Client: The target is the NIPSNAP domain-containing protein from Candidatus Bathyarchaeota archaeon.

Target sequence: MVYSEMKGETLLRYITFCEMTTDFLKKPLDERKEFIPKWSQTAKKYGIKLLFWGMPMGVNEHIVLVFETNESGKYFMFQREWLGLGTEEAGKYIKKSRTVTVY

Starting minibinder: KYILLSSDWDFDDDGNLSKVKLVFRGEDDDDPVVIDIVLDPDGDVVEVKSSDNAEELLLIILEFLRDFRRRQ

The two are predicted to dock like this:
């Protein structure tokens, strides 16, 4: 009973900090920002909404993203495509990602 | 059945997946399920640390990671 209630009614927010590669950071700011709508489009395929993004200061990471979904399992599948796992894109632009969940 | 609480993905300087740490909350346990995996540059798992309640989910994650390597 408890899981059904949480699973069906709980909105989850995933805060993801990304440390980017040198190849990404060499790009002009405008080109770096073009990744955001592409990532938002990828998330949308999995029913995930990008709520916020930013370029944080005071931490090692270069980009912060906040995603929202009520389907935690789809967030894991989104991460596979977003990180490019199994493709030549893996590790090309994102060096490390660190995601925490907020409810 | 599980909610993902955190996920950490690390790539080495050549773009190879080198570390994955996943934390889940299961339906029957207040303790989180923790799975910590180290891979070599060929994509083979060389280290696994997991909490006692992780056995079922670990098998799923290992299969997921194996599928990533089938196309290399």
């Amino acid at each position: 009973m408890v899981y059904s209630e949480m699973k069906g009614e709980t909105l989850l927010r995933y805060i993801t900090f990304c440390e980017m590669t040198t190849d990404f950071l060499k790009k002009p700011l405008d080109e770096r920002k073009e990744f955001i709508p592409k990532w938002s489009q990828t998330a949308k395929k999995y029913g995930i909404k990008l709520l916020f993004w930013g370029m944080p200061m005071g931490v090692n990471e270069h980009i912060v993203l906040v995603f929202e979904t009520n389907e935690s399992g789809k967030y894991f599948m989104f991460q596979r495509e977003w990180l490019g796992l199994g493709t030549e894109e893996a590790g090309k632009y994102i060096k490390k990602s660190r995601t925490v969940t907020v409810y | 059945k599980y909610i993902l609480l955190s996920s950490d993905w690390d790539f080495d300087d050549d773009g190879n997946l080198s570390k994955v740490k996943l934390v889940f909350r299961g339906e029957d346990d207040d303790d989180p399920v923790v799975i910590d995996i180290v891979l070599d540059p060929d994509g083979d798992v060389v280290e696994v640390k997991s909490s006692d309640n992780a056995e079922e989910l670990l098998l799923i994650i290992l299969e997921f990671l194996r599928d990533f390597r089938r196309r290399q």

Consultant: Every effect on binding discussed here, like every structure, is computed rather than measured.

Client: The first trial makes Y2→W and F11→L in the binder's first strand. What happens?

Consultant: The pair is predicted to diminish binding, so the starting design remains the incumbent. W2 trades a glancing contact with target S72 for packing on M6. Binder F11 lies against target L83, L85, A90 and G91, whereas the smaller leucine reaches only L85, though its backbone still bonds to K95. That thinner packing is a plausible cause, but this trial cannot separate the mutations.

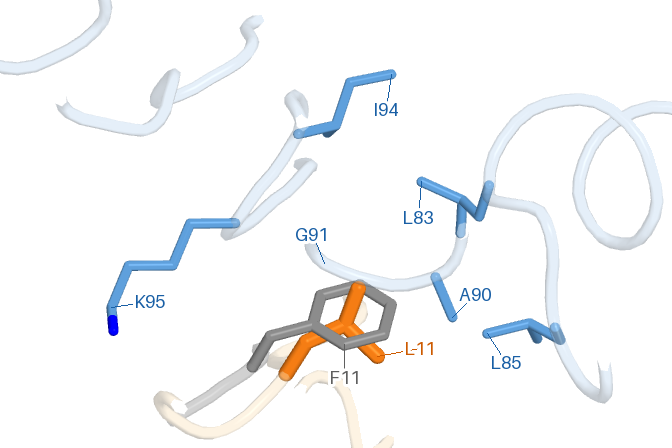
F11→L beside target L83, L85, A90 and G91, with the old side chain gray, the new one orange and target residues blue. Dashes in these pictures mark polar contacts in a single prediction; the text counts only contacts that most of the models share.

Client: What about D8→L with F11→Y, in the same strand?

Consultant: Predicted affinity is about the same, and neither is kept. L8 packs on target K96 as well as R98. Y11 gives up packing on target L83 and L85, but hydrogen-bonds to the L83 backbone and reaches I94 and K95. Gains and losses may cancel.

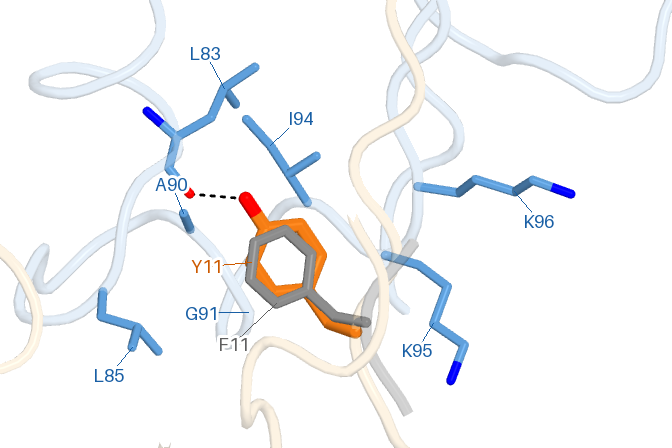
F11→Y among target L83, L85, A90, G91, I94 and K95.

Client: And R25→E, in the binder's second strand?

Consultant: The calculation is essentially indifferent, so R25 stays. Both side chains hydrogen-bond to target Y103, which suggests that the sign of the charge matters little here.

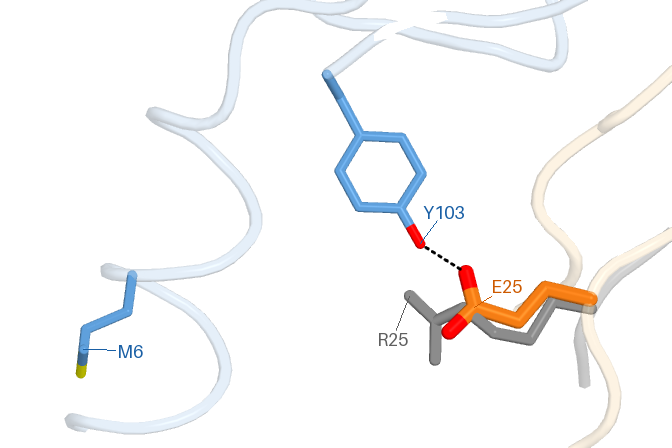
R25→E near target M6 and Y103.

Client: How does D10→E in the first strand fare?

Consultant: It is predicted to boost binding and joins the incumbent. Aspartate only rests against target K96, while glutamate also forms a salt bridge with it. The extra methylene probably brings the negative charge within reach of the lysine's amino group.

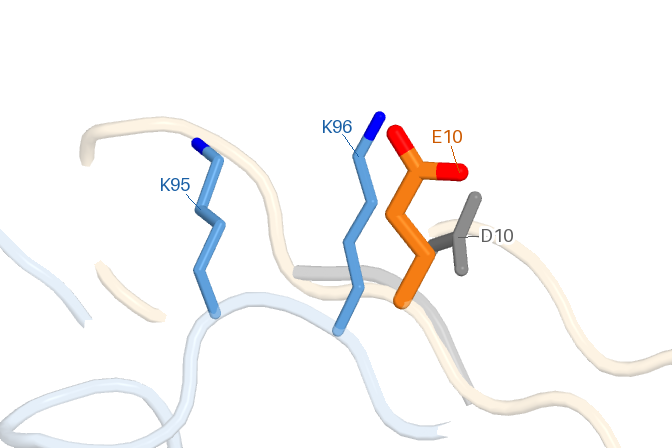
D10→E beside target K95 and K96.

Client: What comes of D13→V in a binder loop, together with R70→F in the helix?

Consultant: These mutations are expected to hurt, and both are dropped. Valine cannot make the salt bridge from D13 to target K95, and F70 loses the contact R70 has with target G86. Neither greasy replacement finds a lasting partner on the target, and either loss could be responsible.

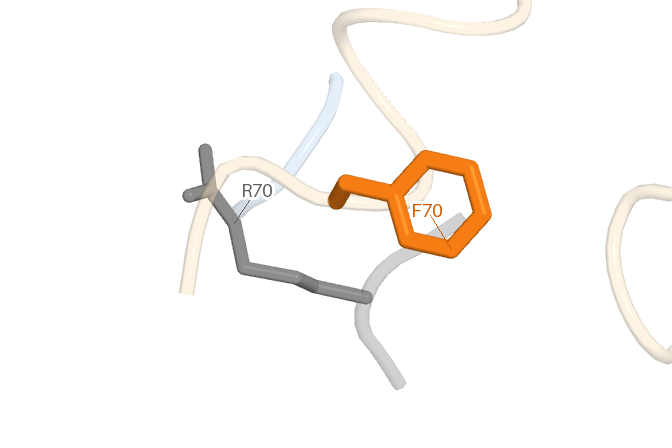
R70→F, with the old binder laid onto the new pose and no target residue near enough to draw.

Client: Suppose the binder takes E10→Q.

Consultant: Predicted affinity is lower, so E10 stays. Glutamine has about the same length and still lies against target K96, but the salt bridge disappears. Taken with the aspartate result, this suggests that the position benefits from reach and negative charge together.

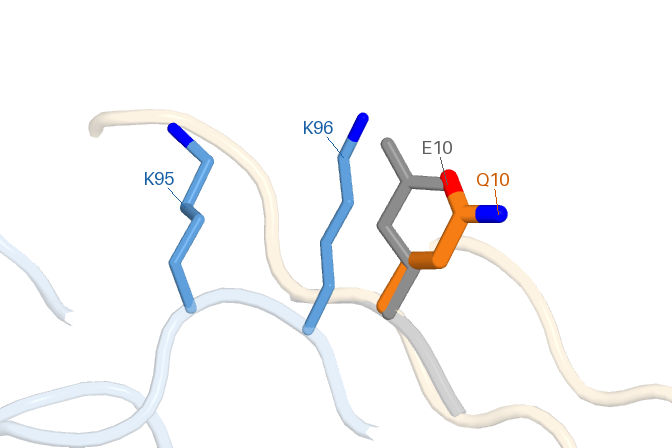
E10→Q beside target K95 and K96.

Client: What does F11→Y do by itself?

Consultant: It is strongly disfavored by the calculation, and F11 stays. Tyrosine keeps target A90 and G91, but again exchanges packing on L83 and L85 for a hydrogen bond to the L83 backbone. The hydroxyl may pull the ring away from the leucines. The earlier neutral result could reflect compensation by D8→L, though that design also differs at position 10.

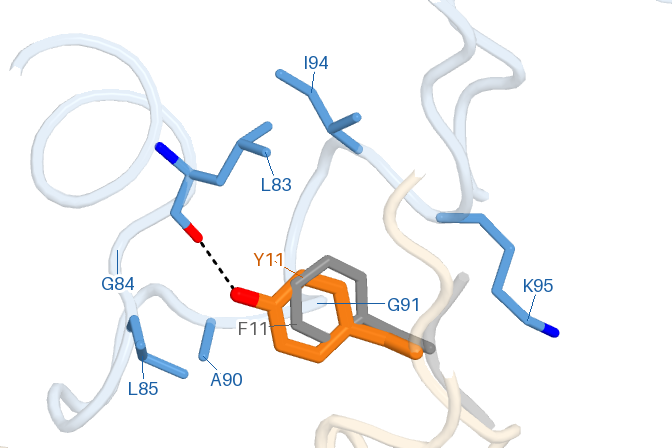
F11→Y among target L83, G84, L85, A90 and G91.

Client: And F11→L alone?

Consultant: Predicted affinity is far lower, so the incumbent stands. Leucine retains the backbone bonds to target K95 and touches L85 and A90, but loses L83 and G91. With the strand pairing intact, the likely explanation is that a broad, nonpolar ring covers this patch better than a short, branched chain.

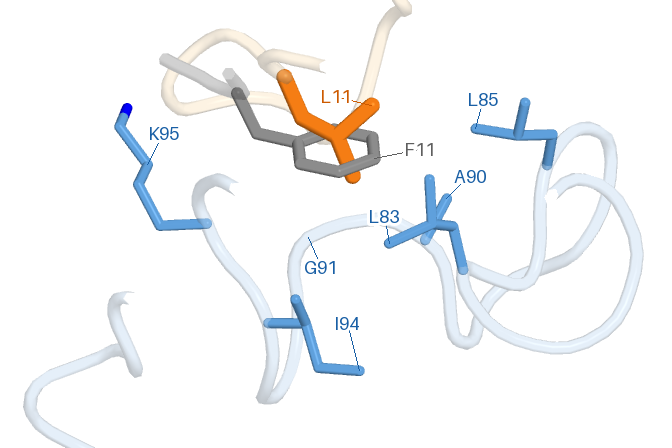
F11→L among target L83, L85, A90, G91 and K95.

Client: What about I3→R, near the start of the first strand?

Consultant: It is expected to help, and R3 is carried forward. Isoleucine only grazes target L12 and Y103, whereas the long arginine settles against Y103, as arginines often do with aromatic rings. Nearby, binder L4 gains a backbone hydrogen bond to Y103, and binder S7 switches its hydrogen bond from target Q79 to Y75. The benefit may therefore be partly indirect.

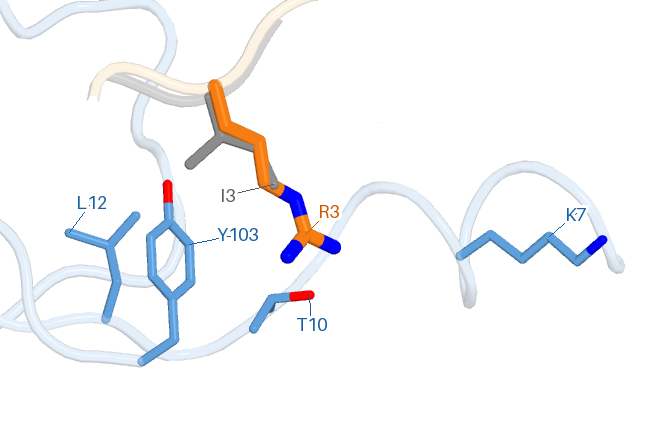
I3→R near target K7, T10, L12 and Y103.

Client: Further along that strand, how do L5→T and S6→H do?

Consultant: Together they are predicted to diminish binding sharply, and are discarded. Their own contacts do not explain it: position 5 keeps its backbone bonds to target T101, and position 6 still just brushes T99 and V100. Binder L4 does lose its packing on target Y75, and S7 its hydrogen bond there, so the strand may sit differently.

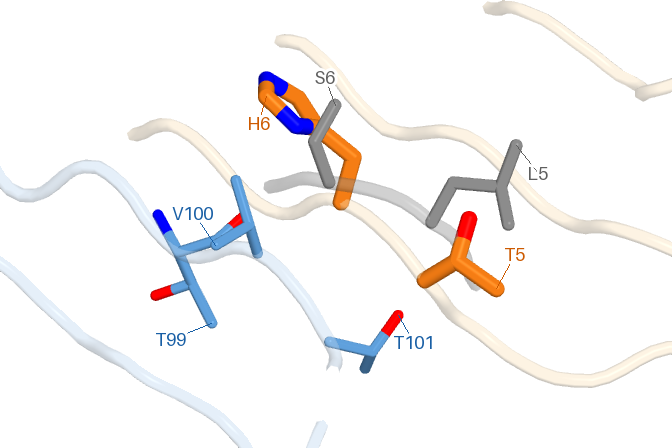
L5→T and S6→H opposite target T99, V100 and T101.

Client: What is the result of L4→M?

Consultant: Predicted binding hardly moves, and L4 remains. Leucine packs on target Y75, and the longer methionine adds Y14 and F76, while binder L5 loses a backbone hydrogen bond to target T101. Touching more of the target does not necessarily improve the prediction.

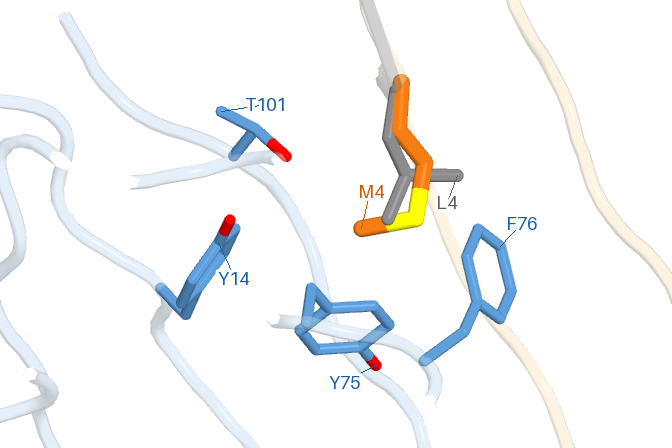
L4→M near target Y14, Y75, F76 and T101.

Client: How about D8→E in the first strand with F68→I in the helix?

Consultant: The pair is favored by the calculation, and both enter the incumbent. E8 keeps the packing on target R98 and adds a salt bridge to K96. I68 keeps the contact with target R80 and adds L85. Binder I61 and F64 also gain packing on target F76 and L85, respectively. A longer acid and a better-seated helix are both plausible contributors, but neither mutation is tested alone.

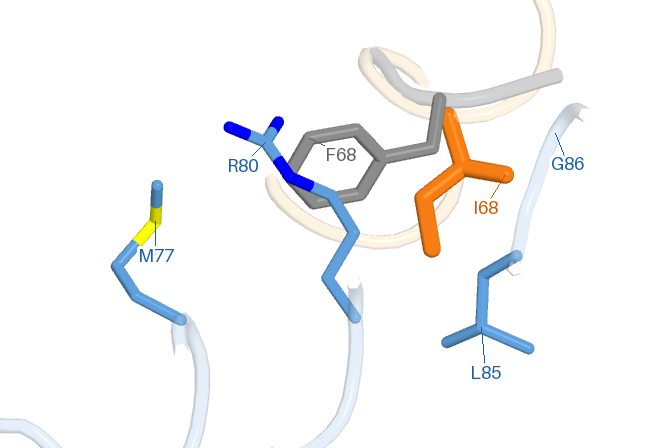
F68→I near target M77, R80, L85 and G86.

Client: What follows from W9→H in the first strand and R71→Q in the helix?

Consultant: They are expected to hurt badly, so neither is kept. Binder W9 spreads over target F76, Q79, L83 and L85 and hydrogen-bonds to Y75. Of those, the smaller histidine retains only L83. Q71 removes a positive charge near target R80 and touches G86, but any relief seems outweighed by losing the tryptophan.

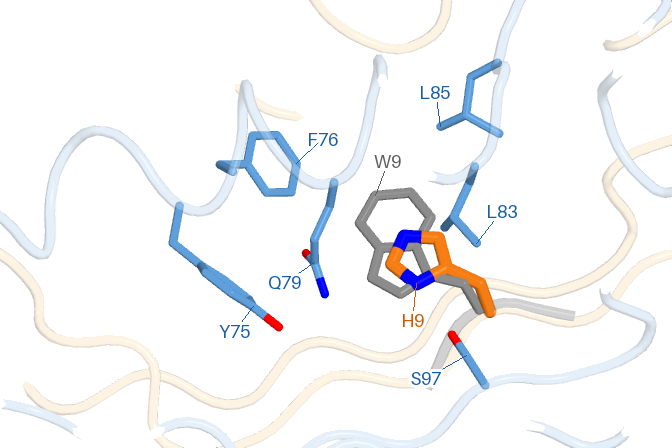
W9→H among target Y75, F76, Q79, L83 and L85.

Client: And W9→Y on its own?

Consultant: Predicted affinity is much lower, and W9 stays. Tyrosine packs on target Q79, L83 and L85 and hydrogen-bonds to Q79, but misses Y75 and F76. The salt bridge from binder E8 to target K96 also goes. An aromatic ring alone appears insufficient, and the larger indole probably spans this surface better.

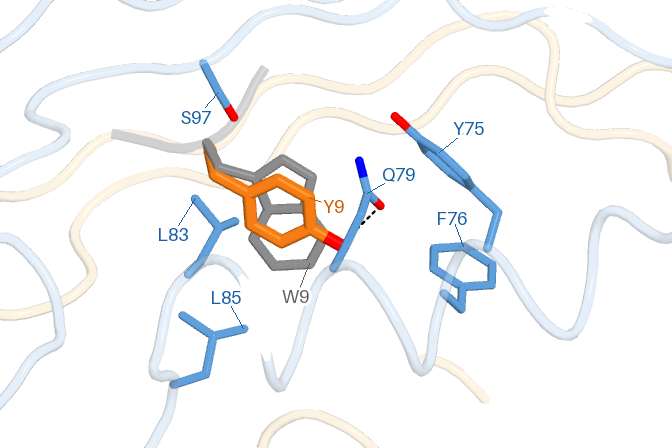
W9→Y among target Y75, F76, Q79, L83 and L85.

Client: Back at binder position 3, what does R3→S do?

Consultant: It leaves predicted affinity roughly level, so R3 is retained. Serine loses the packing on target Y103 and finds no stable substitute. That cautions against attributing arginine's earlier gain to the Y103 contact alone.

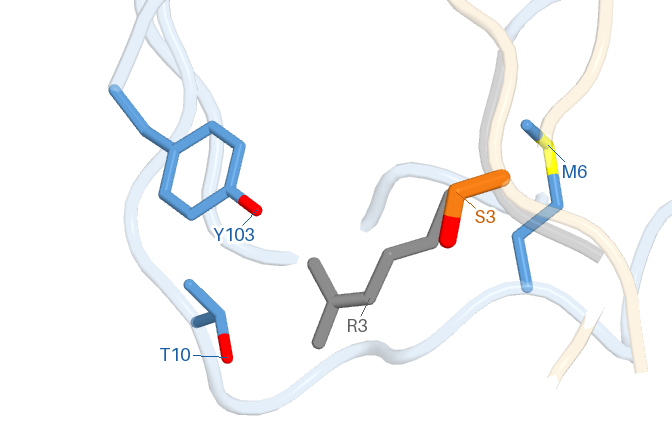
R3→S near target M6, T10 and Y103.

Client: What about W9→E along with F24→T in the second strand?

Consultant: The calculation heavily disfavors this trial, and the incumbent holds. E9 hydrogen-bonds to target S97 but keeps only L83 from tryptophan's packing. T24 loses phenylalanine's contact with target F76, and binder I61 loses F76 too. Smaller polar residues probably leave this hydrophobic surface poorly covered, although the share due to F24→T is unknown.

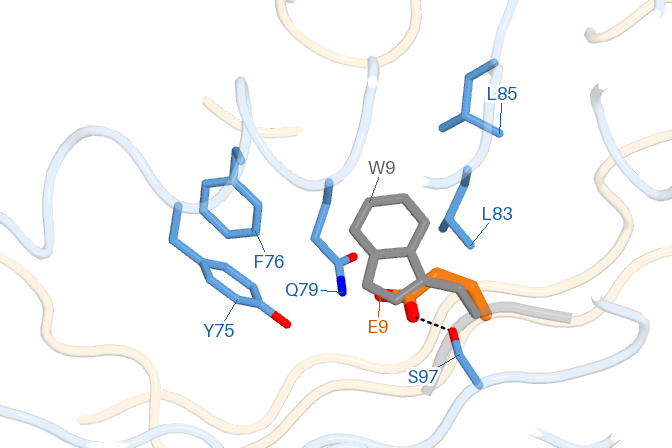
W9→E among target Y75, F76, L83, L85 and S97.

Client: How do the binder loop mutations D13→Q and G15→R fare?

Consultant: No real change in binding is predicted, and neither is adopted. Q13 gives up the salt bridge and only skims target K95. R15 reaches much further than glycine, bonding to the backbone of target E88 and A90 and lying against G91 and K92. These gains may offset the lost bridge and some packing lost by binder F11 and F64.

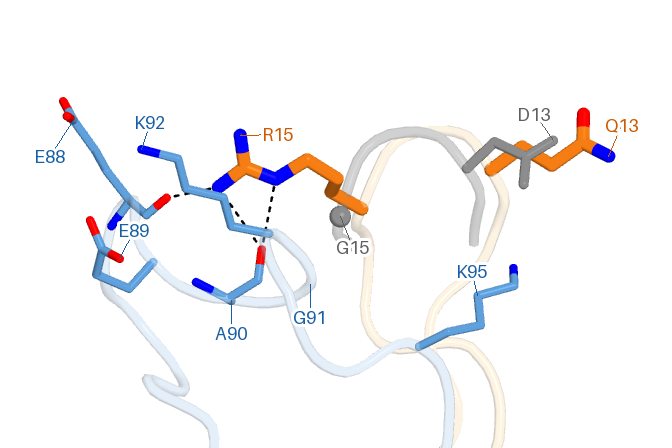
G15→R and D13→Q near target E88, A90, G91, K92 and K95.

Client: And R3→L?

Consultant: It is expected neither to help nor to hurt, so R3 stays. Leucine packs on target Y3 and L12 instead of Y103. In this incumbent, position 3 seems to accept quite different side chains.

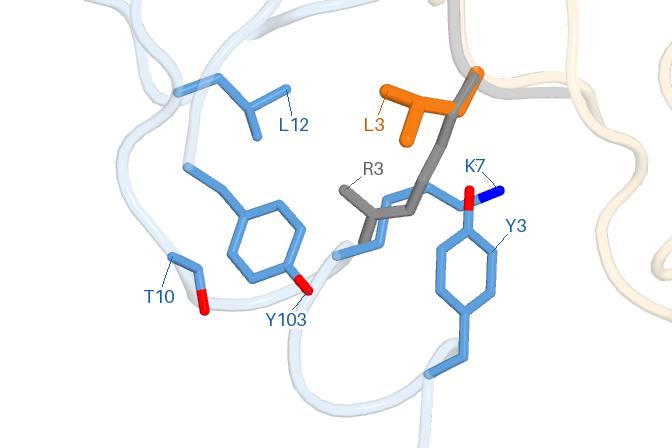
R3→L near target Y3, L12 and Y103.

Client: Which design comes out best overall?

Consultant: The one carrying I3→R, D8→E, D10→E and F68→I. Its predicted affinity is far higher than the starting design's, and its interface is modelled with confidence.

Final minibinder: KYRLLSSEWEFDDDGNLSKVKLVFRGEDDDDPVVIDIVLDPDGDVVEVKSSDNAEELLLIILEFLRDIRRRQ

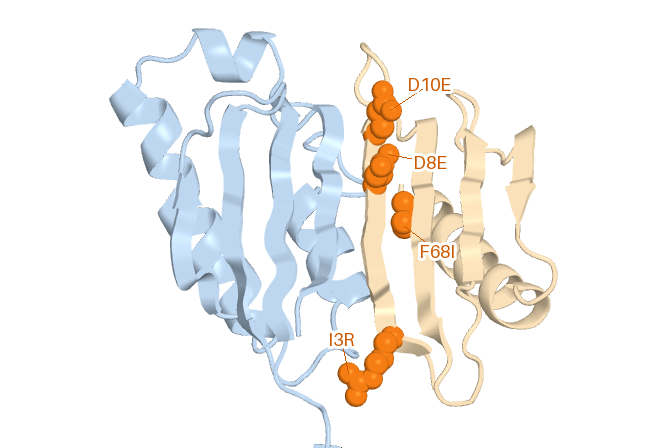
The whole final complex, with the target pale blue, the binder pale orange and side chains that differ from the start as orange spheres.

Client: So what does this target want from a binder?

Consultant: The predictions favor a strand that pairs with the target's own, with the backbones of binder positions 5, 7, 9 and 11 bonding to target T101, T99, S97 and K95. On that strand, they most clearly favor tryptophan at 9, spanning target Y75, F76, Q79, L83 and L85, and phenylalanine at 11, covering L83, L85, A90 and G91. Binder L22, F24, I61, F64 and I68 extend the nonpolar cover over target F76 and L85, though their individual contributions are untested.

They also favor acids facing the target's lysines. Glutamate at binder position 10 has the most direct support, although in the final model it only packs on target K96 while E8 makes the salt bridge. The evidence for E8, and for D13 opposite target K95, comes from paired mutations. Arginine at binder position 3 is preferred to isoleucine, but serine and leucine later do about as well, and positions 4 and 25 tolerate the substitutions tried.

What the predictions advise against is shrinking W9, replacing F11 with leucine or tyrosine, shortening or neutralizing E10, and the combinations L5→T with S6→H and D13→V with R70→F.